How can a small protein grip a surface that is both greasy and positively charged? This site on an HNH domain-containing protein from Xanthomonadaceae sets exposed valines beside glutamines and a histidine on a helix, with arginines and lysines around them. A binder has to cover the nonpolar surface while compensating the polar groups for the water they lose.

Target sequence: MSNKRLKSLRTNAFNAQSGRCYYCDRPMWLSSPGELGLRPRSARSYQCTAEHLVAQQDGGLDIPENVVAACCLCNLRRHQRPTPAPSPEVYRVQVQHRVAKGKWHSPGLRVAMTKASRGITIG

Starting minibinder, 86 residues: QQQEEEEREAKLRRLRAEMARVLARKEAGGDEEMANDDAFAILIEMLIVAPESKRRAILKEYAPHLSAYIEFGDDEDMDAMLALLQ

Here is the predicted structure of the unmutated complex.
């Protein structure tokens, strides 16, 4: 039951965010890398995941107010350390600053996403 | 109101003390990358907690300690950072 609910919350957040990551503001794919024109090697980092603003182990609930859509790269990096993760507000500022400086995504990931962004056409 | 402002000032004092400890560990040599990440997170939390009128001064105070790491080179960089807090 919780897996189906969490997947639904993720998909709803993805749609509400126009398919863009809550933290890095880059496009994500939901079902297939082909949605972004990404090759498999570059795709994992841009996969949409469910991100709990307050972690489940800290009492965070599976509700719309606590679940956002975040790319796998941002989600993974937020939780890499043994210390508590930074708050979502702090982390979002960190990530967006680093993206603006070209220090968040590797060169290969940046090139792939730039090309994918140009390939996404409404219609 | 008054209570909330006093709590904010107390939190800023704690964050400044925490920053001082992180910067001291950086100078003593340790995992420099981790210390820089910690300092950056503390800086951003200071900016969130501080009154808007004091944010640029906080950035100017701490940017020299982090400039190579987070590339704060001029007023345009500071403006961009502060805009993310809007």

All structures and binding effects here are computed, not measured, and may be mistaken. Each trial makes substitutions in the binder, starting from the best design so far, and is compared with that design.

## Trial 1: D37G/I44S

On binder helix 2, D37 forms salt bridges with target R81 and R98, and I44 rests against target V90, V93 and Q94. How would affinity compare with D37G/I44S in place?

Result: Predicted affinity is far lower, and no reliable bound arrangement emerges. Lost charge pairing, lost nonpolar contact or a helix loosened by glycine could each contribute.

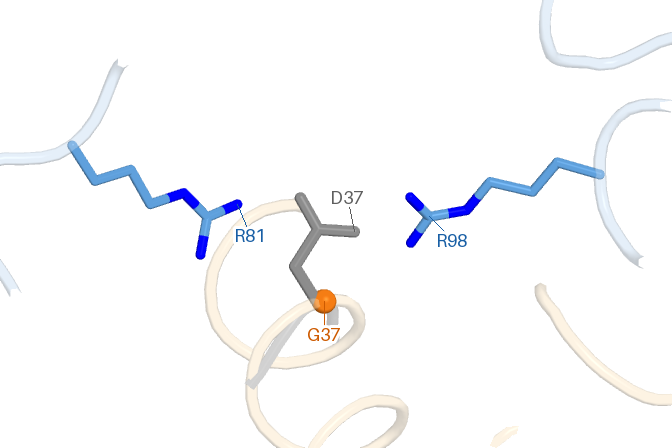
D37G is overlaid on the earlier pose near target R81 and R98, with the old side chain gray, the new residue orange and target residues blue. Dashes in these pictures mark polar contacts in a single prediction; the text counts only contacts that most of the models share.

## Trial 2: A41F/F72I

A41, on binder helix 2, only grazes target V90 and Q94, while the binder's loop residue F72 lies against target H97. In what direction, if any, would A41F/F72I move binding?

Result: Upward, by prediction, and both substitutions are carried forward. F41 meets target P86, V90 and Q94, and I72 still touches H97, although binder D37 and F40 lose target R98. The new ring plausibly fills empty space, but neither substitution can be credited alone.

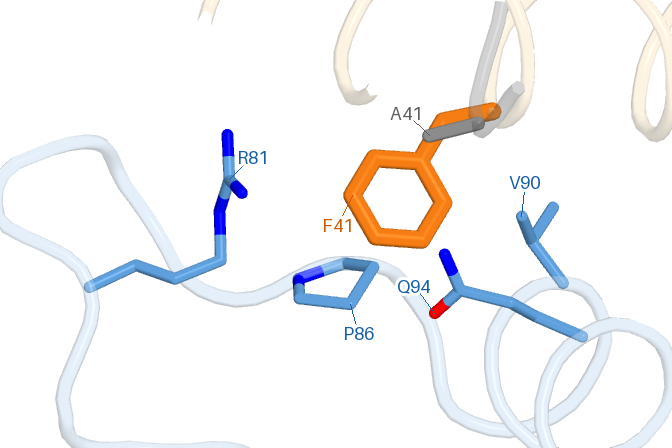
A41F is shown with target R81, P86, V90 and Q94.

## Trial 3: I70E

The backbone of I70, in the binder's loop, hydrogen-bonds to target H97. How does I70E alter recognition of the target?

Result: Modelled recognition improves, and E70 is kept. It retains the backbone bond, adds packing and hydrogen bonding with H97, and forms a salt bridge to target R98, which also pairs with binder D37 again. An acid seems to suit this basic patch.

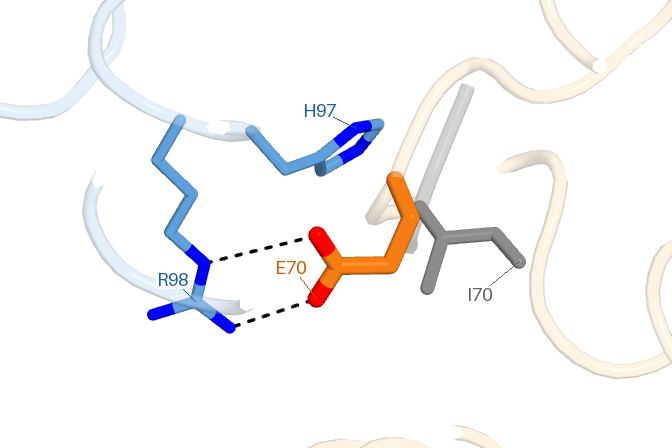
I70E is shown with target H97 and R98.

## Trial 4: I44L/M81N

Binder I44 covers target V90, V93 and Q94, and M81, on binder helix 4, leans on target H97. What is the expected outcome of I44L/M81N?

Result: Greatly diminished binding is expected, with no dependable model of the complex. Altered branching at 44 or a shorter, polar side chain at 81 could be responsible.

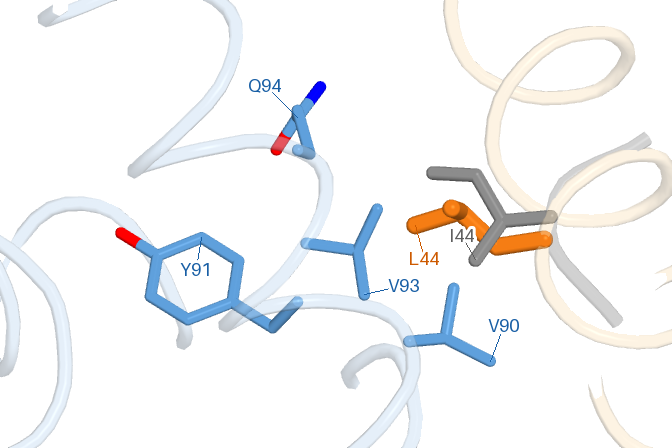
I44L is overlaid on the earlier pose near target V90, Y91, V93 and Q94.

## Trial 5: D37E/E45A

On binder helix 2, D37 pairs with target R98 and E45 just brushes target V90. Is the effect of D37E/E45A on affinity positive, negative or null?

Result: Roughly null, as computed, so neither is kept. E37 reaches target R81 as well as R98 and hydrogen-bonds to Q94. However, binder E71 loses its backbone bond to target K101, and binder I72 leaves target H97. Gains and losses may cancel.

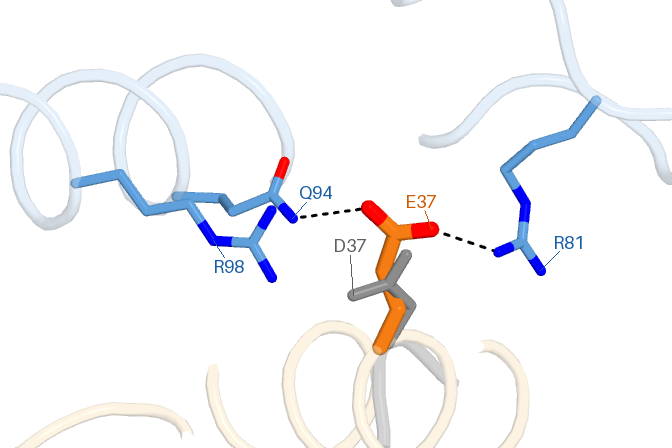
D37E is shown with target R81, Q94 and R98.

## Trial 6: L84Y/L85Y

On binder helix 4, L84 nestles against target V93, Q96 and H97, and its neighbour L85 touches V93. What would you expect L84Y/L85Y to do to binding strength?

Result: The prediction is much weaker binding, without a convincing placement on the target. The paired aromatic rings may be too bulky here.

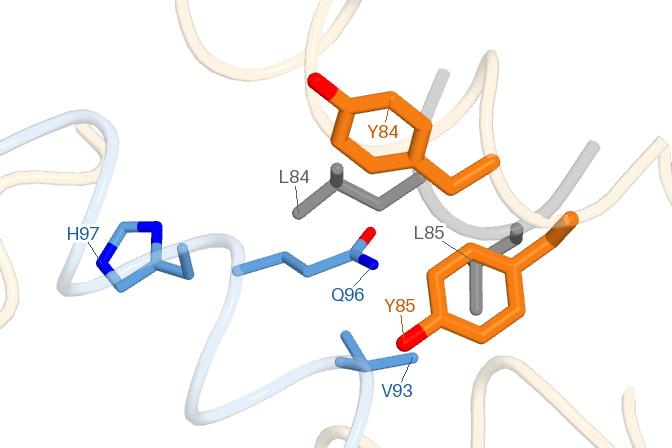
L84Y/L85Y is overlaid on the earlier pose near target V93, Q96 and H97.

## Trial 7: I44M

Imagine changing only binder I44, which contacts target V90, V93 and Q94. How would the affinity of I44M compare?

Result: It is predicted to be far lower. M44 keeps the valines but loses Q94, which now hydrogen-bonds to binder D37, and binder L85 loses target V93. Flexible methionine probably fills this space less snugly than branched isoleucine.

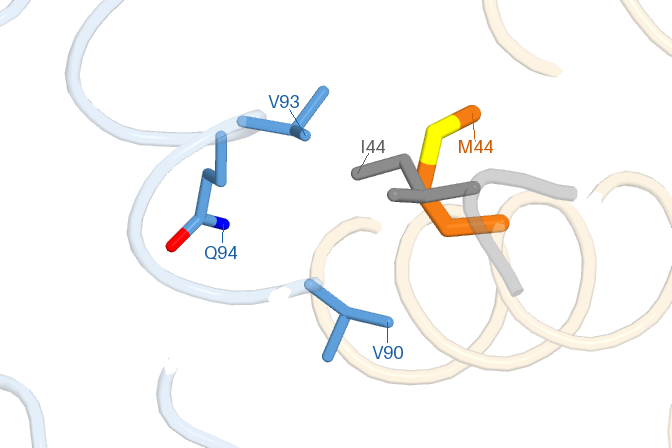
I44M is shown with target V90, V93 and Q94.

## Trial 8: F41D/E70Y

Binder F41 sits against target R81, P86, V90 and Q94, while binder E70 engages target H97 and R98. Which way, if any, would F41D/E70Y move binding?

Result: Steeply downward in the prediction, which leaves the binder's position unresolved. Removing both a packing ring and a salt-bridging acid is a likely cause, though their shares cannot be separated.

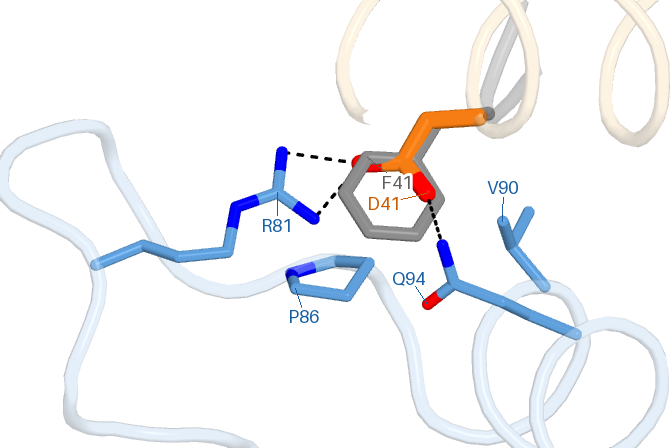
F41D is shown with target R81, P86, V90 and Q94.

## Trial 9: N36E

N36, on binder helix 2, makes only glancing contact with target R98. How does N36E alter recognition?

Result: Predicted recognition worsens greatly, and no trustworthy complex emerges. An acid near an arginine looks attractive, and the contacts do not explain the loss.

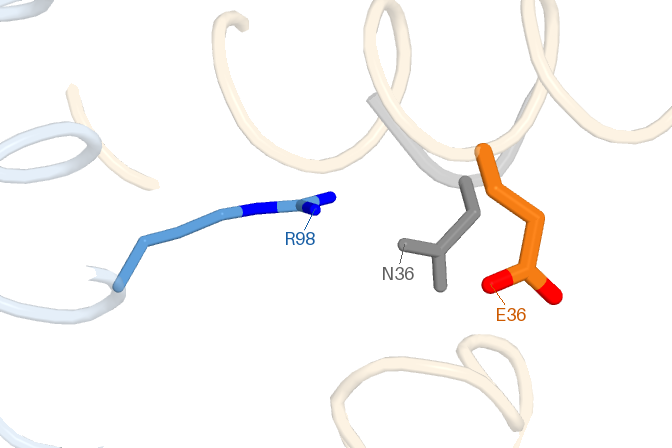
N36E is shown with target R98.

## Trial 10: M81Q

Binder M81 lies against target H97. What binding outcome is expected from M81Q?

Result: Much poorer binding is expected, with no well-defined bound position. Glutamine is similar in length to methionine, so the loss of nonpolar character is the likelier cause, consistent with the earlier variant containing M81N.

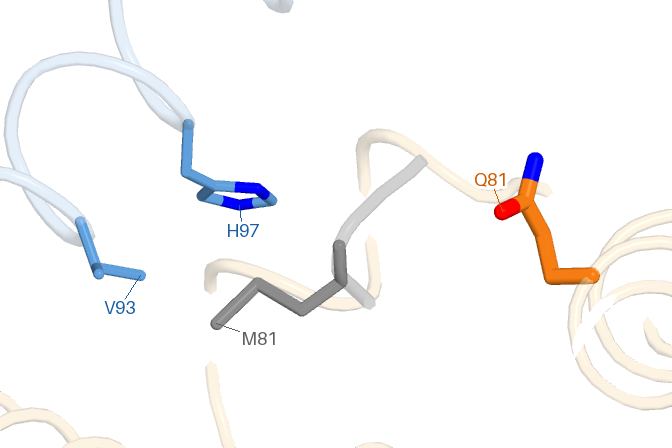
M81Q is overlaid on the earlier pose near target V93 and H97.

## Trial 11: I44K

Binder I44 sits over target V90, V93 and Q94. Is the effect of I44K on affinity positive, negative or null?

Result: The computed effect is strongly negative, and the binder cannot be placed reliably. Lysine would probably bury a charge against the valines, on a surface that is already basic.

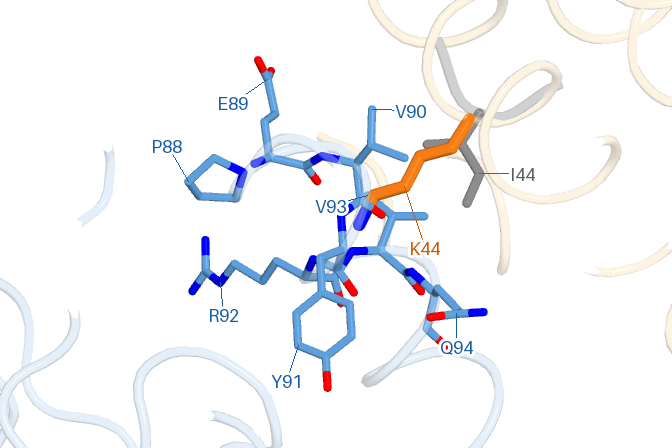
I44K is overlaid on the earlier pose beside target residues P88 through Q94.

## Trial 12: D77M

D77, on binder helix 4, forms a salt bridge with target K101. What, if anything, would D77M do to binding strength?

Result: It is predicted to weaken binding severely, leaving the complex uncertain. Methionine cannot replace the charge pairing, which may help hold this helix against the target.

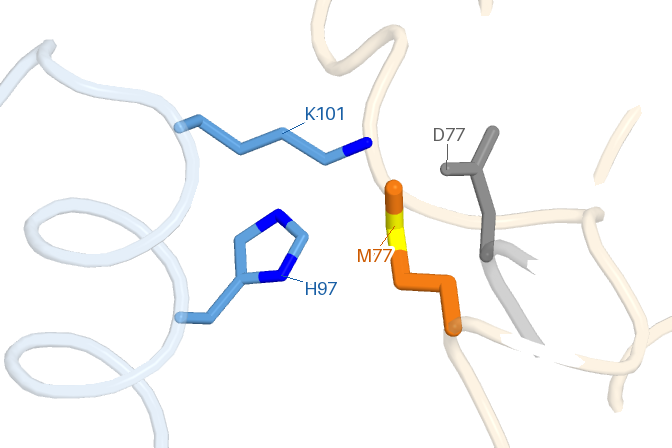
D77M is overlaid on the earlier pose near target H97 and K101.

## Trial 13: E70V

Binder E70 touches and hydrogen-bonds to target H97 and pairs with R98. How would a version differing only by E70V compare in affinity?

Result: Its modelled affinity is lower. V70 keeps only the backbone bond to H97, and binder D37 loses target R98. This mirrors trial 3 and suggests that the acidic side chain supplies the benefit.

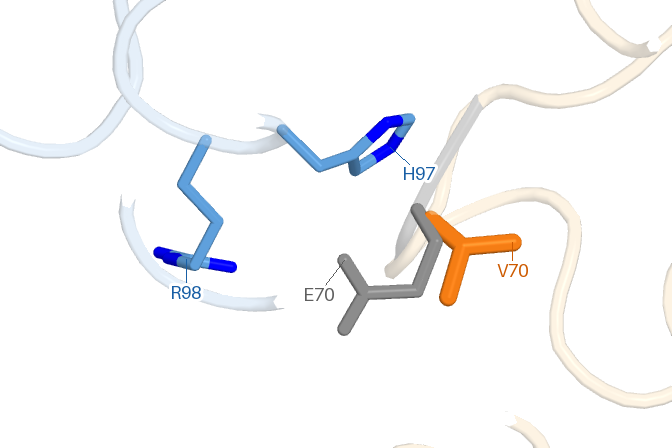
E70V is shown with target H97 and R98.

## Trial 14: I72Q

I72, in the binder's loop, rests on target H97. In what direction, if any, would I72Q move binding?

Result: Far downward, by prediction, even though Q72 hydrogen-bonds to H97. That bond may not repay the cost of dehydrating an amide, or the loop may need a nonpolar residue for its shape.

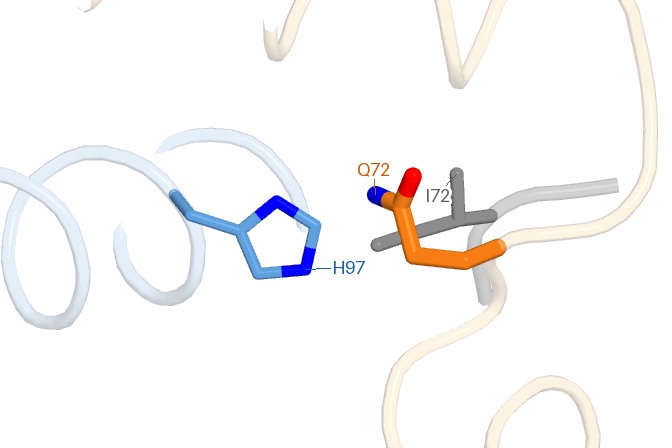
I72Q is shown with target H97.

## Trial 15: L84Q

Binder L84 contacts target V93, Q96 and H97. How does L84Q change recognition?

Result: Recognition worsens in the model. Q84 still touches V93 and hydrogen-bonds to Q96, but it loses H97, and binder L85 comes off target V93. A polar contact apparently does not make up for leucine's packing.

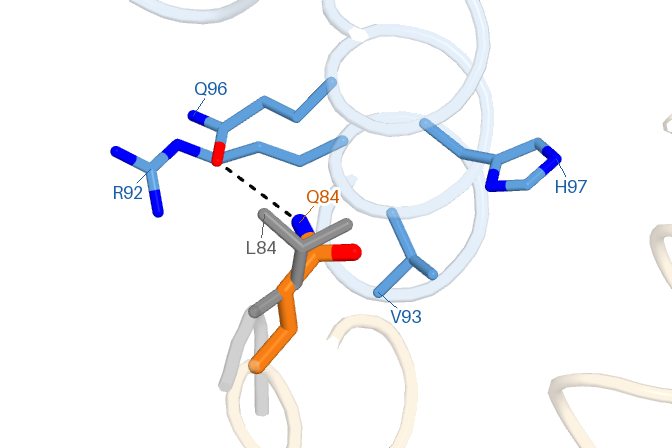
L84Q is shown with target R92, V93, Q96 and H97.

## Trial 16: F40M

F40, on binder helix 2, presses against target Q94 and H97. What is the expected outcome of F40M?

Result: Improved binding is predicted, and M40 joins the best design so far. It touches only Q94, so the contacts do not explain the gain. A slimmer side chain may let its neighbours settle more comfortably.

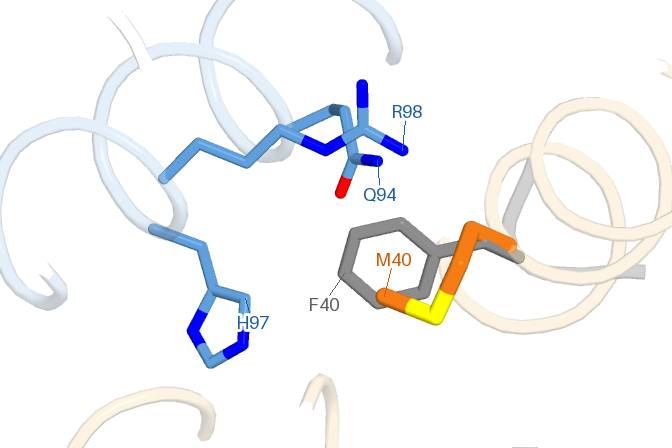
F40M is shown with target Q94, H97 and R98.

## Trial 17: I44L

Binder I44 still covers target V90, V93 and Q94. Is the effect of I44L alone positive, negative or null?

Result: The predicted effect on affinity is negative. L44 touches the same residues, and binder M40 gains target H97. Since leucine and isoleucine are isomers, the position of the branch probably matters to the fit.

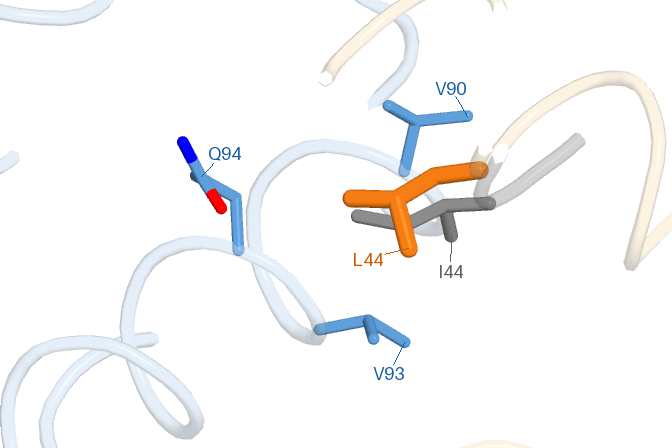
I44L is shown with target V90, V93 and Q94.

## Trial 18: E71I

In the current model, the binder's loop residue E71 makes a backbone hydrogen bond to target H97 and a salt bridge with R98. What would you expect E71I to do to binding?

Result: It is expected to weaken it. I71 gives up those interactions and lies against target K101 and K103. Nonpolar contact with lysines is probably a poor exchange for charge pairing.

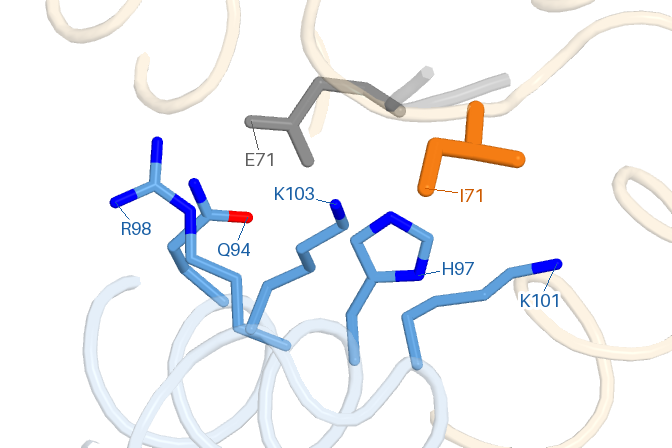
E71I is shown with target Q94, H97, R98, K101 and K103.

## Trial 19: L84Y

Binder L84 lies across target V93, Q96 and H97. How would affinity compare if L84Y were the only substitution?

Result: Computed affinity is lower. Y84 keeps the same partners, but binder L85 loses target V93, suggesting that the larger ring nudges the helix end away.

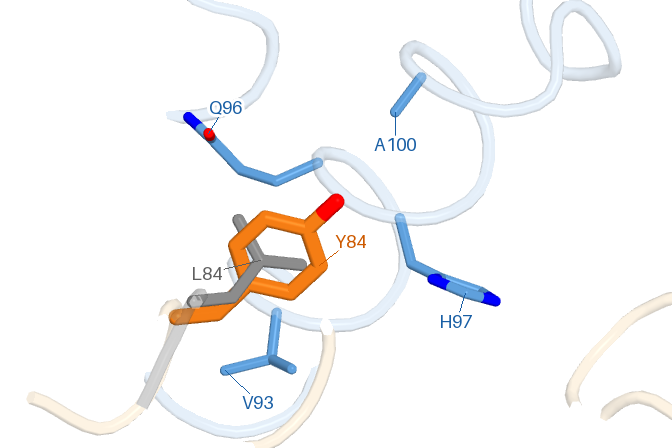
L84Y is shown with target V93, Q96, H97 and A100.

## Which design ranks highest?

The design from trial 16, carrying F40M/A41F/I70E/F72I, is predicted to bind far better than the start, and its interface is modelled with confidence.

Its sequence: QQQEEEEREAKLRRLRAEMARVLARKEAGGDEEMANDDAMFILIEMLIVAPESKRRAILKEYAPHLSAYEEIGDDEDMDAMLALLQ

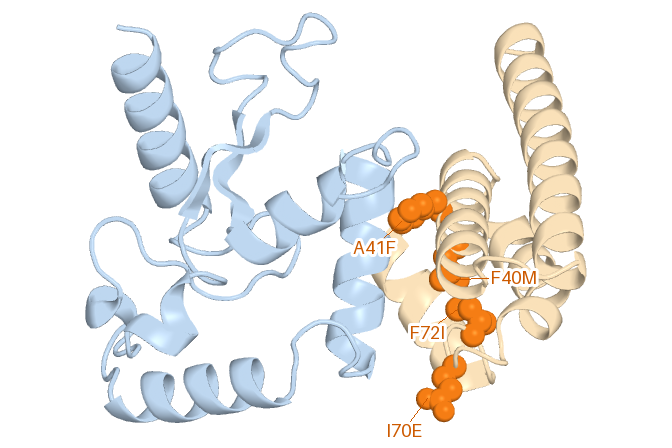
The whole final complex shows the target in pale blue and the binder in pale orange, with side chains that differ from the start as orange spheres.

## What does this target want from a binder?

The predictions favor a closely fitted nonpolar centre. Binder position 44, over target V90 and V93, prefers isoleucine even to leucine or methionine. Methionine at 81 and leucine at 84 suit the surface around target H97, with binder L85 alongside on target V93. Position 40 does better with methionine than phenylalanine. Phenylalanine at 41, reaching toward target P86, and isoleucine at 72 are favored as a pair.

Around that centre, they favor acids facing the target's basic residues. In the final model, binder D37 and E71 pair with target R98, binder D38 with target R81, binder E70 with target K103, and binder D77 with target K101. The loop glutamates trade partners between models, so their charge is better supported than any exact pairing.

The predictions argue against polar side chains at binder positions 44, 72, 81 and 84, tyrosine at 84, and nonpolar replacements for the acids at 70, 71 and 77. Extra negative charge is not welcome everywhere, as N36E shows, and a new hydrogen bond does not reliably compensate for lost packing.